The binder covers a mixed surface on an Ltp family lipoprotein from the Terrabacteria group, where tyrosines and methionines lie among charged side chains on helices and loops. It is an 84-residue minibinder that meets this surface with its first and third helices. All structures and binding outcomes here come from computation, with nothing measured.

Target sequence: MANLPTEYKSALNKAYAYSEKMAMSKMGLYNQLTSEYGEKFSPEAAQYAIDNVKADWNSNTLIKARKYQDSMSMSPEAIRDQLTSEYGEKFTQEEADYAIQNLN

Starting binder: DEEAERIIKVFRKAMKYLKKAFEALDDNEDAKEVFRELAREVIKELESVLDKVDKRPDSESAKEIRYALLPLLVDAKTLLAEVE

The two are predicted to dock like this:
Amino acid sequence: MANLPTEYKSALNKAYAYSEKMAMSKMGLYNQLTSEYGEKFSPEAAQYAIDNVKADWNSNTLIKARKYQDSMSMSPEAIRDQLTSEYGEKFTQEEADYAIQNLN
Amino acid sequence: DEEAERIIKVFRKAMKYLKKAFEALDDNEDAKEVFRELAREVIKELESVLDKVDKRPDSESAKEIRYALLPLLVDAKTLLAEVE
Repeated sequence: MANLPTEYKSALNKAYAYSEKMAMSKMGLYNQLTSEYGEKFSPEAAQYAIDNVKADWNSNTLIKARKYQDSMSMSPEAIRDQLTSEYGEKFTQEEADYAIQNLN
Repeated sequence: DEEAERIIKVFRKAMKYLKKAFEALDDNEDAKEVFRELAREVIKELESVLDKVDKRPDSESAKEIRYALLPLLVDAKTLLAEVE
């Protein structure tokens, strides 16, 4: 059984806090955890955290899609592009498919 | 485009700070008001840039900026609403 460094446990705790409060994508969460302007975790600790946090990534994607629809009056296809853009939210294609399929 | 990338980086830094401040925010009303002021300033600056970007719909750099900043605007407004 591997010993888990305290930094890894701290990063995981923060991953739970962010994912429960802010509907982030997995990559958005990684960026928040590693950023010098965010939590400053090592890449290794942040990777462990996003791999082990029990977030509902599909639910987060849908929450974001609804915000774009409700707040910006965007079409479903524009929302799909926004959700998956490398410059944007960086949700996976599969997550965006789920969100669009469940969007009213 | 170097100018587009510079603009995007500035707002991404600001949003990292804003999200960290929100995560750490407690029920102290003075702290909440400081947070509201910060969020409003970020929103105002994002809207200013997005207004300029929306006037150039065919520019590739404007499209990149819009893709990058629109999520930040949505996030900032969401966080402010949670504290208002």

Each design mutates the incumbent, the best binder so far, and is compared with it. Mutations are always in the binder.

## Design 1: position 23

Binder E23, in helix 1, packs against target K14, A17 and Y18, forms a salt bridge with K14 and lies near the like-charged E39. What follows from E to Q at position 23?

The modelled interface improves, and this design becomes the incumbent. Q23 keeps the packing on target A17 and Y18, while binder E64 gains a hydrogen bond to target Y87. Escaping the repulsion from E39 may be worth more than the lost salt bridge.

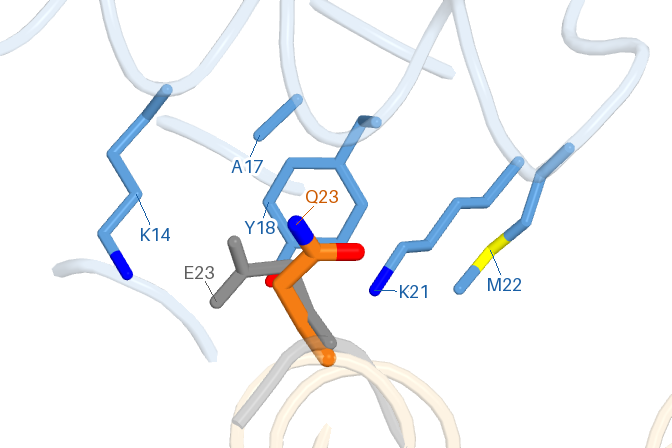
E to Q at position 23 near target K14, A17 and Y18, with the old side chain gray, the new one orange and target residues blue. Here and below, any dashes link polar atoms that lie close in one sampled model; the text follows the consensus of the predictions, so the two can differ.

## Design 2: position 12

In helix 1, binder R12 hydrogen-bonds to the backbone of target Y87. How does R to L at position 12 fare?

The modelled interface deteriorates. L12 packs on target Y37 instead, and nearby binder contacts rearrange. Leucine's side chain cannot donate a hydrogen bond, which probably accounts for the setback.

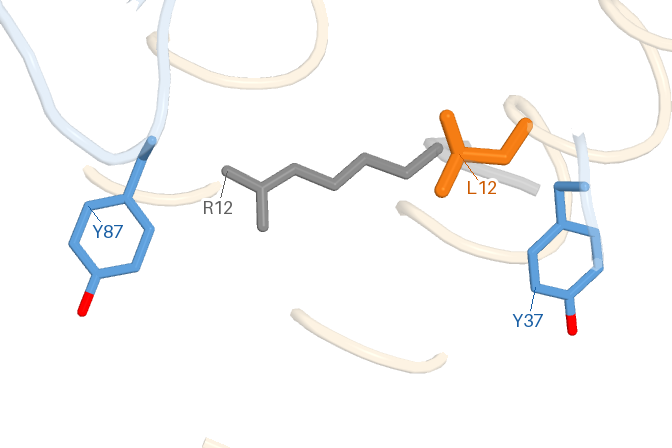
R to L at position 12, with target Y37 and Y87.

## Design 3: position 70

Binder L70, in helix 3, rests against target Y68, M72, M74 and Q82. What does L to P at position 70 do?

It makes the modelled interface deteriorate. P70 reaches only M72 and Q82. Proline covers less of this largely hydrophobic patch and may also distort the helix.

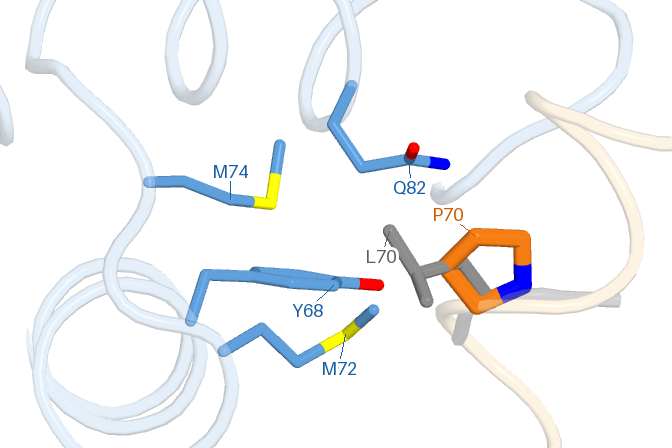
L to P at position 70, with target Y68, M72, M74 and Q82.

## Design 4: position 17

Binder Y17, in helix 1, packs on target Y37, and their backbones share a hydrogen bond. What comes of Y to H at position 17?

Here the modelled interface deteriorates. H17 still packs on Y37 and bonds to its backbone, while binder L70 loses touch with target Y68. The local contacts offer no clear explanation.

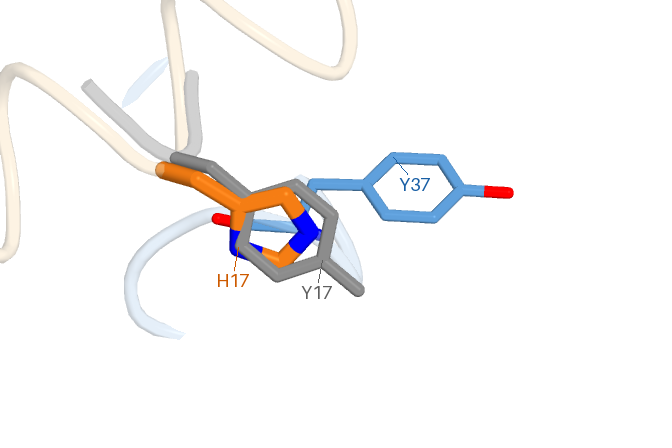
Y to H at position 17, beside target Y37.

## Design 5: position 23

The incumbent's Q23 lies against target A17 and Y18. What happens with Q to D at position 23?

The modelled interface deteriorates sharply. D23 forms a salt bridge with target K14 but gives up the packing, and binder R12 and K13 lose hydrogen bonds. Aspartate is probably too short to cover A17 and Y18, and its charge pair does not compensate.

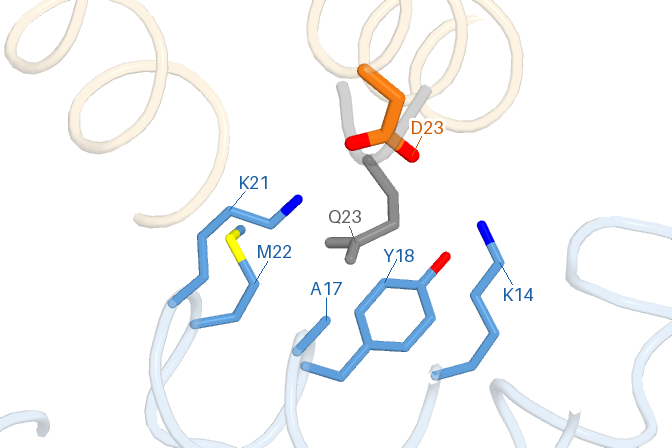
Q to D at position 23, with target K14, A17 and Y18.

## Design 6: position 13

Binder K13, in helix 1, packs on target Y37 and hydrogen-bonds to it. How does the model respond to K to Y at position 13?

Its interface deteriorates. Y13 still packs on Y37 but bonds to target E36 instead, and binder R12 and K16 lose their hydrogen bonds to target Y87 and Q32. The bulky ring may unsettle how helix 1 sits on this loop.

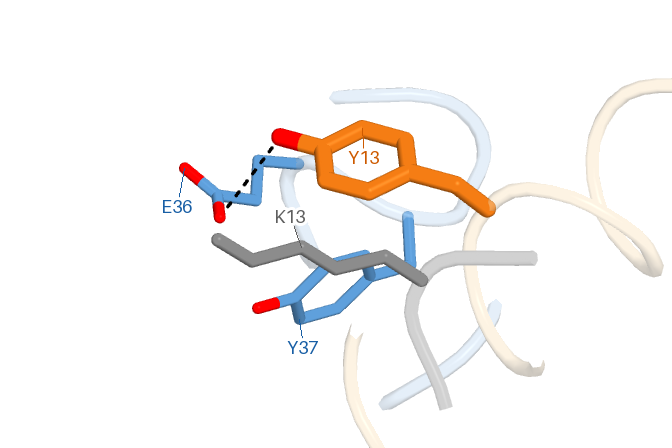
K to Y at position 13, with target E36 and Y37.

## Design 7: position 23

Binder Q23 touches target A17 and Y18. What is the effect of Q to R at position 23?

The modelled interface deteriorates. R23 pairs with target E39 and packs on Y18 and K14, but it leaves A17 and brings its positive charge close to that of K14. With opposite target charges so near each other, this site seems to suit a neutral residue.

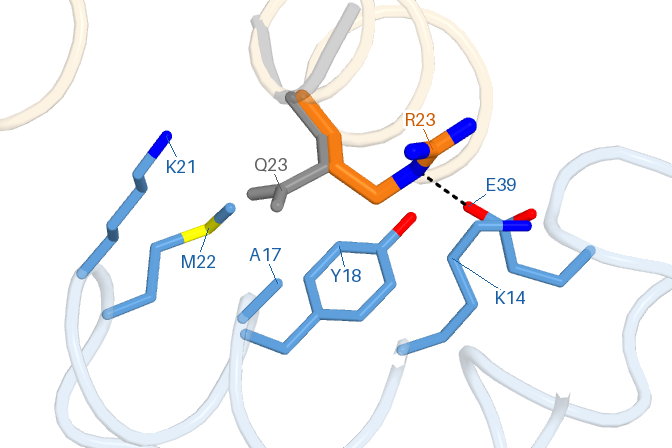
Q to R at position 23, with target K14, A17, Y18 and E39.

## Design 8: position 68

Binder A68, in helix 3, only grazes target Y87. Where does A to L at position 68 lead?

It leads the modelled interface to deteriorate. L68 does pack on Y87, but binder R12 loses its bond to that residue's backbone, and binder K20 and F22 lose packing. The added bulk may push helix 1 out of place.

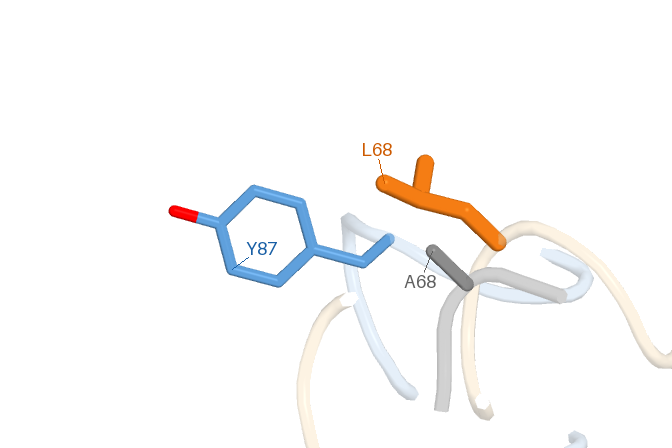
A to L at position 68, beside target Y87.

## Design 9: position 22

In helix 1, binder F22 lies against target K21 and M22. What results from F to L at position 22?

The modelled interface deteriorates. L22 holds on to K21, but both it and binder K19 lose contact with target M22. Leucine apparently lacks the ring's reach.

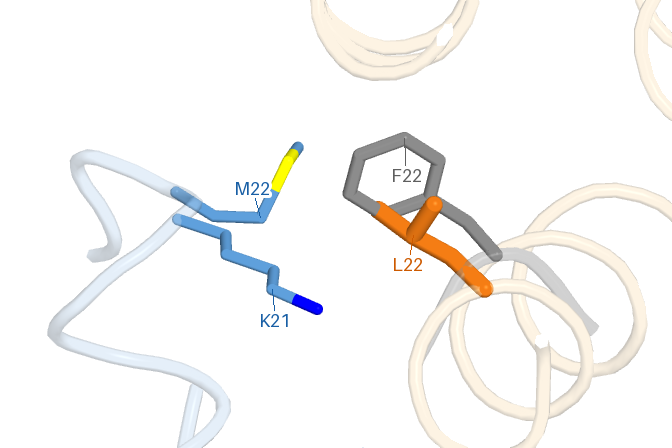
F to L at position 22, with target K21 and M22.

## Design 10: position 22

Starting again from binder F22 on target K21 and M22, what about F to H at position 22?

Again the modelled interface deteriorates. H22 hardly meets K21 and misses M22. Taken with the leucine result, this suggests that the site needs both size and hydrophobicity.

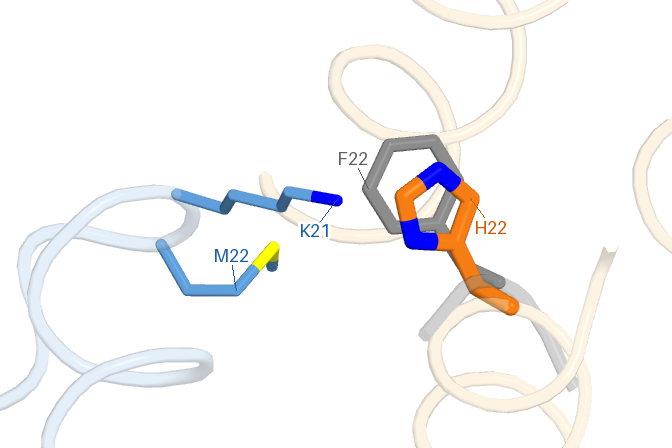
F to H at position 22, with target K21 and M22.

## Design 11: position 79

Binder L79, in helix 3, also packs on target M22. How does L to Q at position 79 turn out?

The modelled interface deteriorates by a wide margin. Q79 only brushes M22, while binder E64 loses its bond to target Y87 and binder T78 leaves target K67. A polar amide is probably poor cover for methionine.

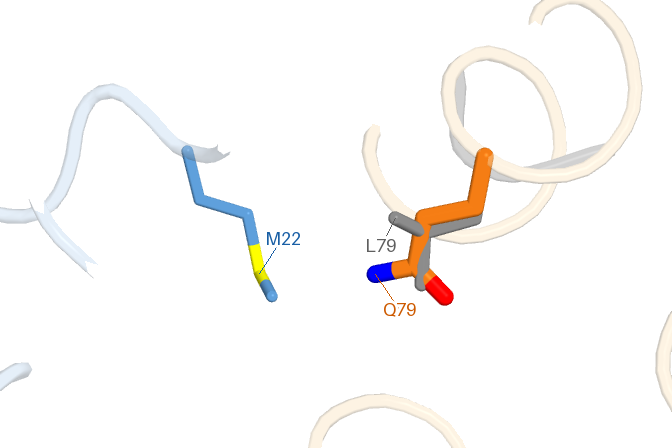
L to Q at position 79, beside target M22.

## Design 12: position 73

Binder L73, in helix 3, contacts target M72. What follows from L to M at position 73?

The modelled interface deteriorates, although M73 keeps that contact. Binder E64 loses its bond to target Y87, and binder L70 slips off target Y68. Flexible methionine may seat the helix less firmly than leucine does.

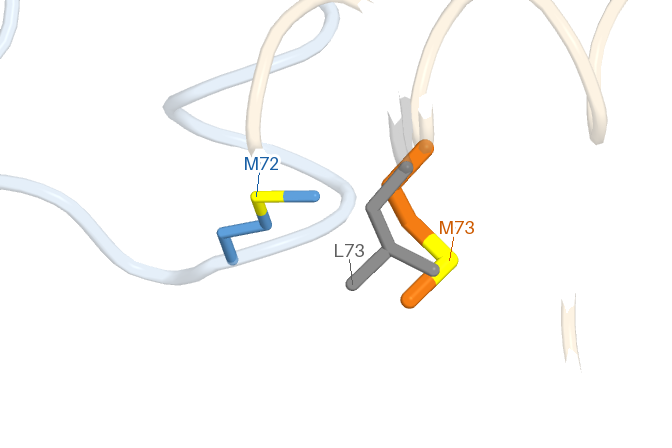
L to M at position 73, beside target M72.

## Design 13: position 16

Binder K16, in helix 1, packs on target N31, Q32, S35 and Y37 and has a backbone hydrogen bond with Q32. What does K to F at position 16 do?

The modelled interface improves, giving a new incumbent. F16 keeps the same partners and the bond, so contacts alone do not explain the gain. A rigid, neutral ring may fill this uncharged patch better than a flexible lysine.

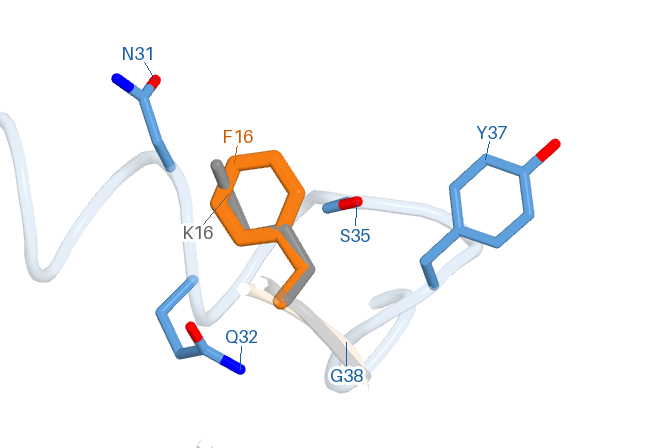
K to F at position 16, with target N31, Q32, S35 and Y37.

## Design 14: position 74

In helix 3, binder V74 sits against target K67, Y68 and M72. How does V to L at position 74 compare?

The modelled interface holds about steady, and the incumbent stays. L74 touches the same residues, so either hydrophobic side chain seems to serve.

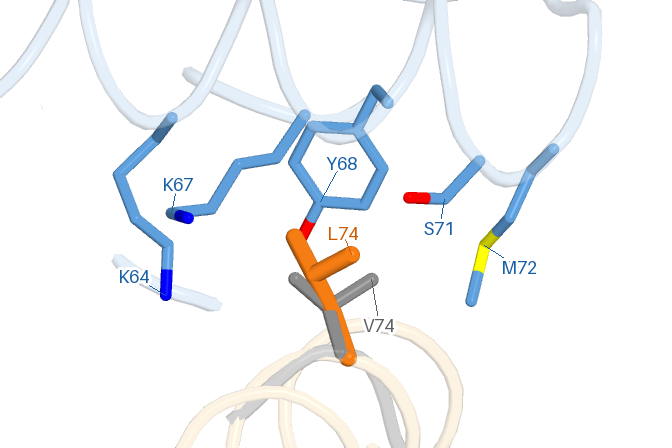
V to L at position 74, with target K67, Y68 and M72.

## Design 15: positions 17, 23 and 64

Binder Y17 now only skims target Y37, and binder Q23 packs on target A17 and Y18. Binder E64, in helix 3, packs on and hydrogen-bonds to target Y87. What happens when Y to S at position 17, Q to L at position 23 and E to I at position 64 come together?

The modelled interface improves, and all three mutations enter the incumbent. S17 stays at the fringe of Y37, L23 adds target K21 to its packing, and I64 rests on Y87 without the hydrogen bond. Hydrophobic cover at 23 and 64 plausibly helps, but no single mutation can be credited.

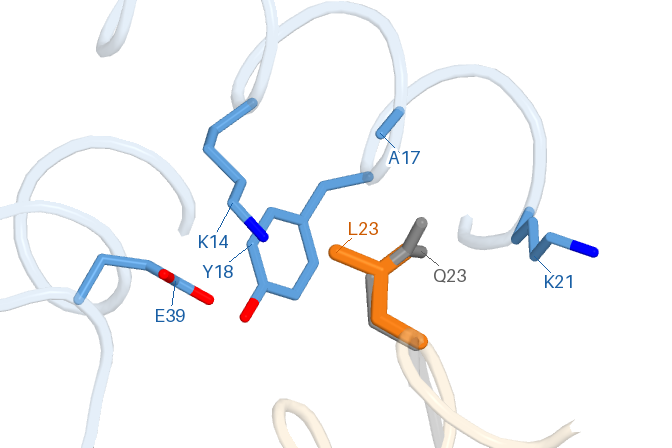
Q to L at position 23, with target A17, Y18 and K21.

## Design 16: position 78

Binder T78, in helix 3, leans on target K67. What comes of T to M at position 78?

The modelled interface is essentially unchanged, so T78 remains. M78 also packs on K67, and its extra length finds no new partner.

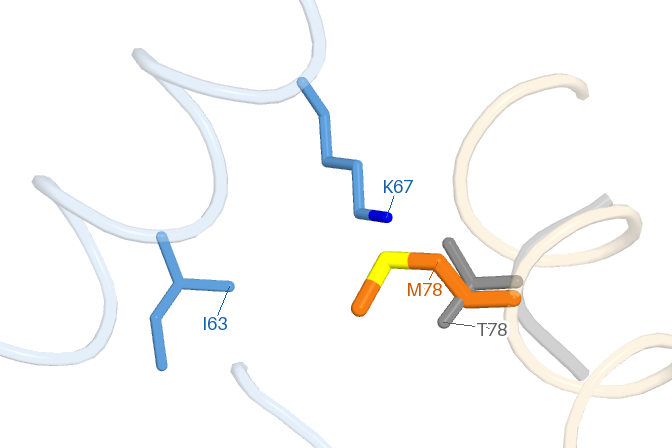
T to M at position 78, beside target K67.

## Design 17: position 19

Binder K19, in helix 1, packs on target M22 and Q32. How does K to R at position 19 fare?

The modelled interface stays much the same, and the incumbent stands. R19 keeps the packing and adds a hydrogen bond to Q32, while binder L23 loses target K21. These changes may offset each other.

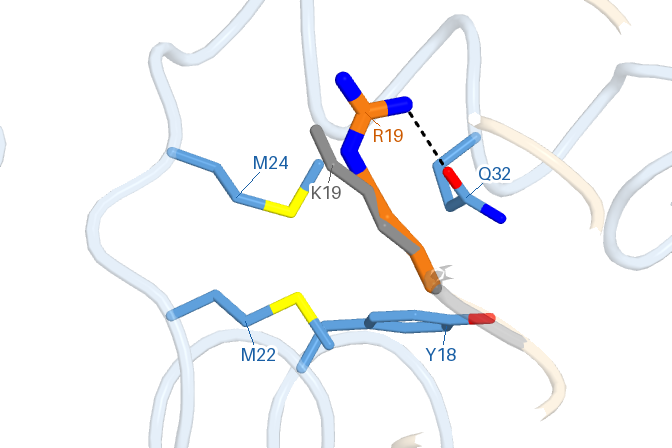
K to R at position 19, with target M22 and Q32.

## Design 18: position 75

Binder D75, in helix 3, forms a salt bridge with target K64 and lies near the like-charged target E89. What is the effect of D to L at position 75?

The modelled interface deteriorates. L75 packs on target M22, and binder S17 and K19 gain hydrogen bonds, but the salt bridge is gone. That pairing probably outweighs the repulsion from E89.

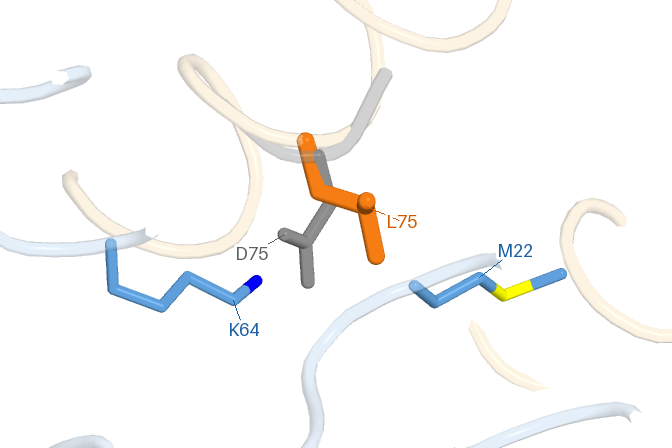
D to L at position 75, with target M22 and K64.

## What the target wants

The best binder overall is design 15, which carries F16, S17, L23 and I64. Its modelled interface is greatly improved over the start and is predicted with confidence.

Final binder: DEEAERIIKVFRKAMFSLKKAFLALDDNEDAKEVFRELAREVIKELESVLDKVDKRPDSESAKIIRYALLPLLVDAKTLLAEVE

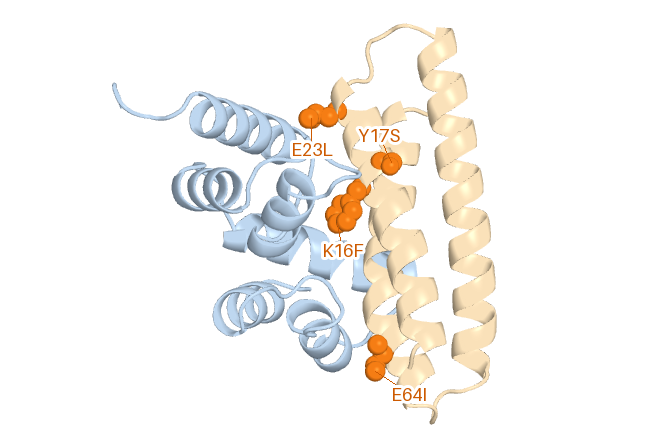
The final complex, with the target pale blue, the binder pale orange and side chains that differ from the start as orange spheres.

The predictions favor hydrophobic cover for the target's methionines: binder F22 and L79 on M22, binder L70 across Y68, M72 and M74, and binder L73 on M72. They also favor phenylalanine at binder position 16, beside target Q32 and Y37, and a neutral residue at 23 long enough to reach target A17 and Y18. Among polar residues, they favor keeping binder R12 for the backbone of target Y87, binder K13 against target Y37, and binder D75 for target K64. S17 and I64 are supported only as part of a combination, while positions 19, 74 and 78 tolerate the alternatives tried.

The predictions weigh against charge at 23, smaller or polar replacements at 22, glutamine at 79, proline at 70, methionine at 73, histidine at 17, and added bulk at 13 or 68.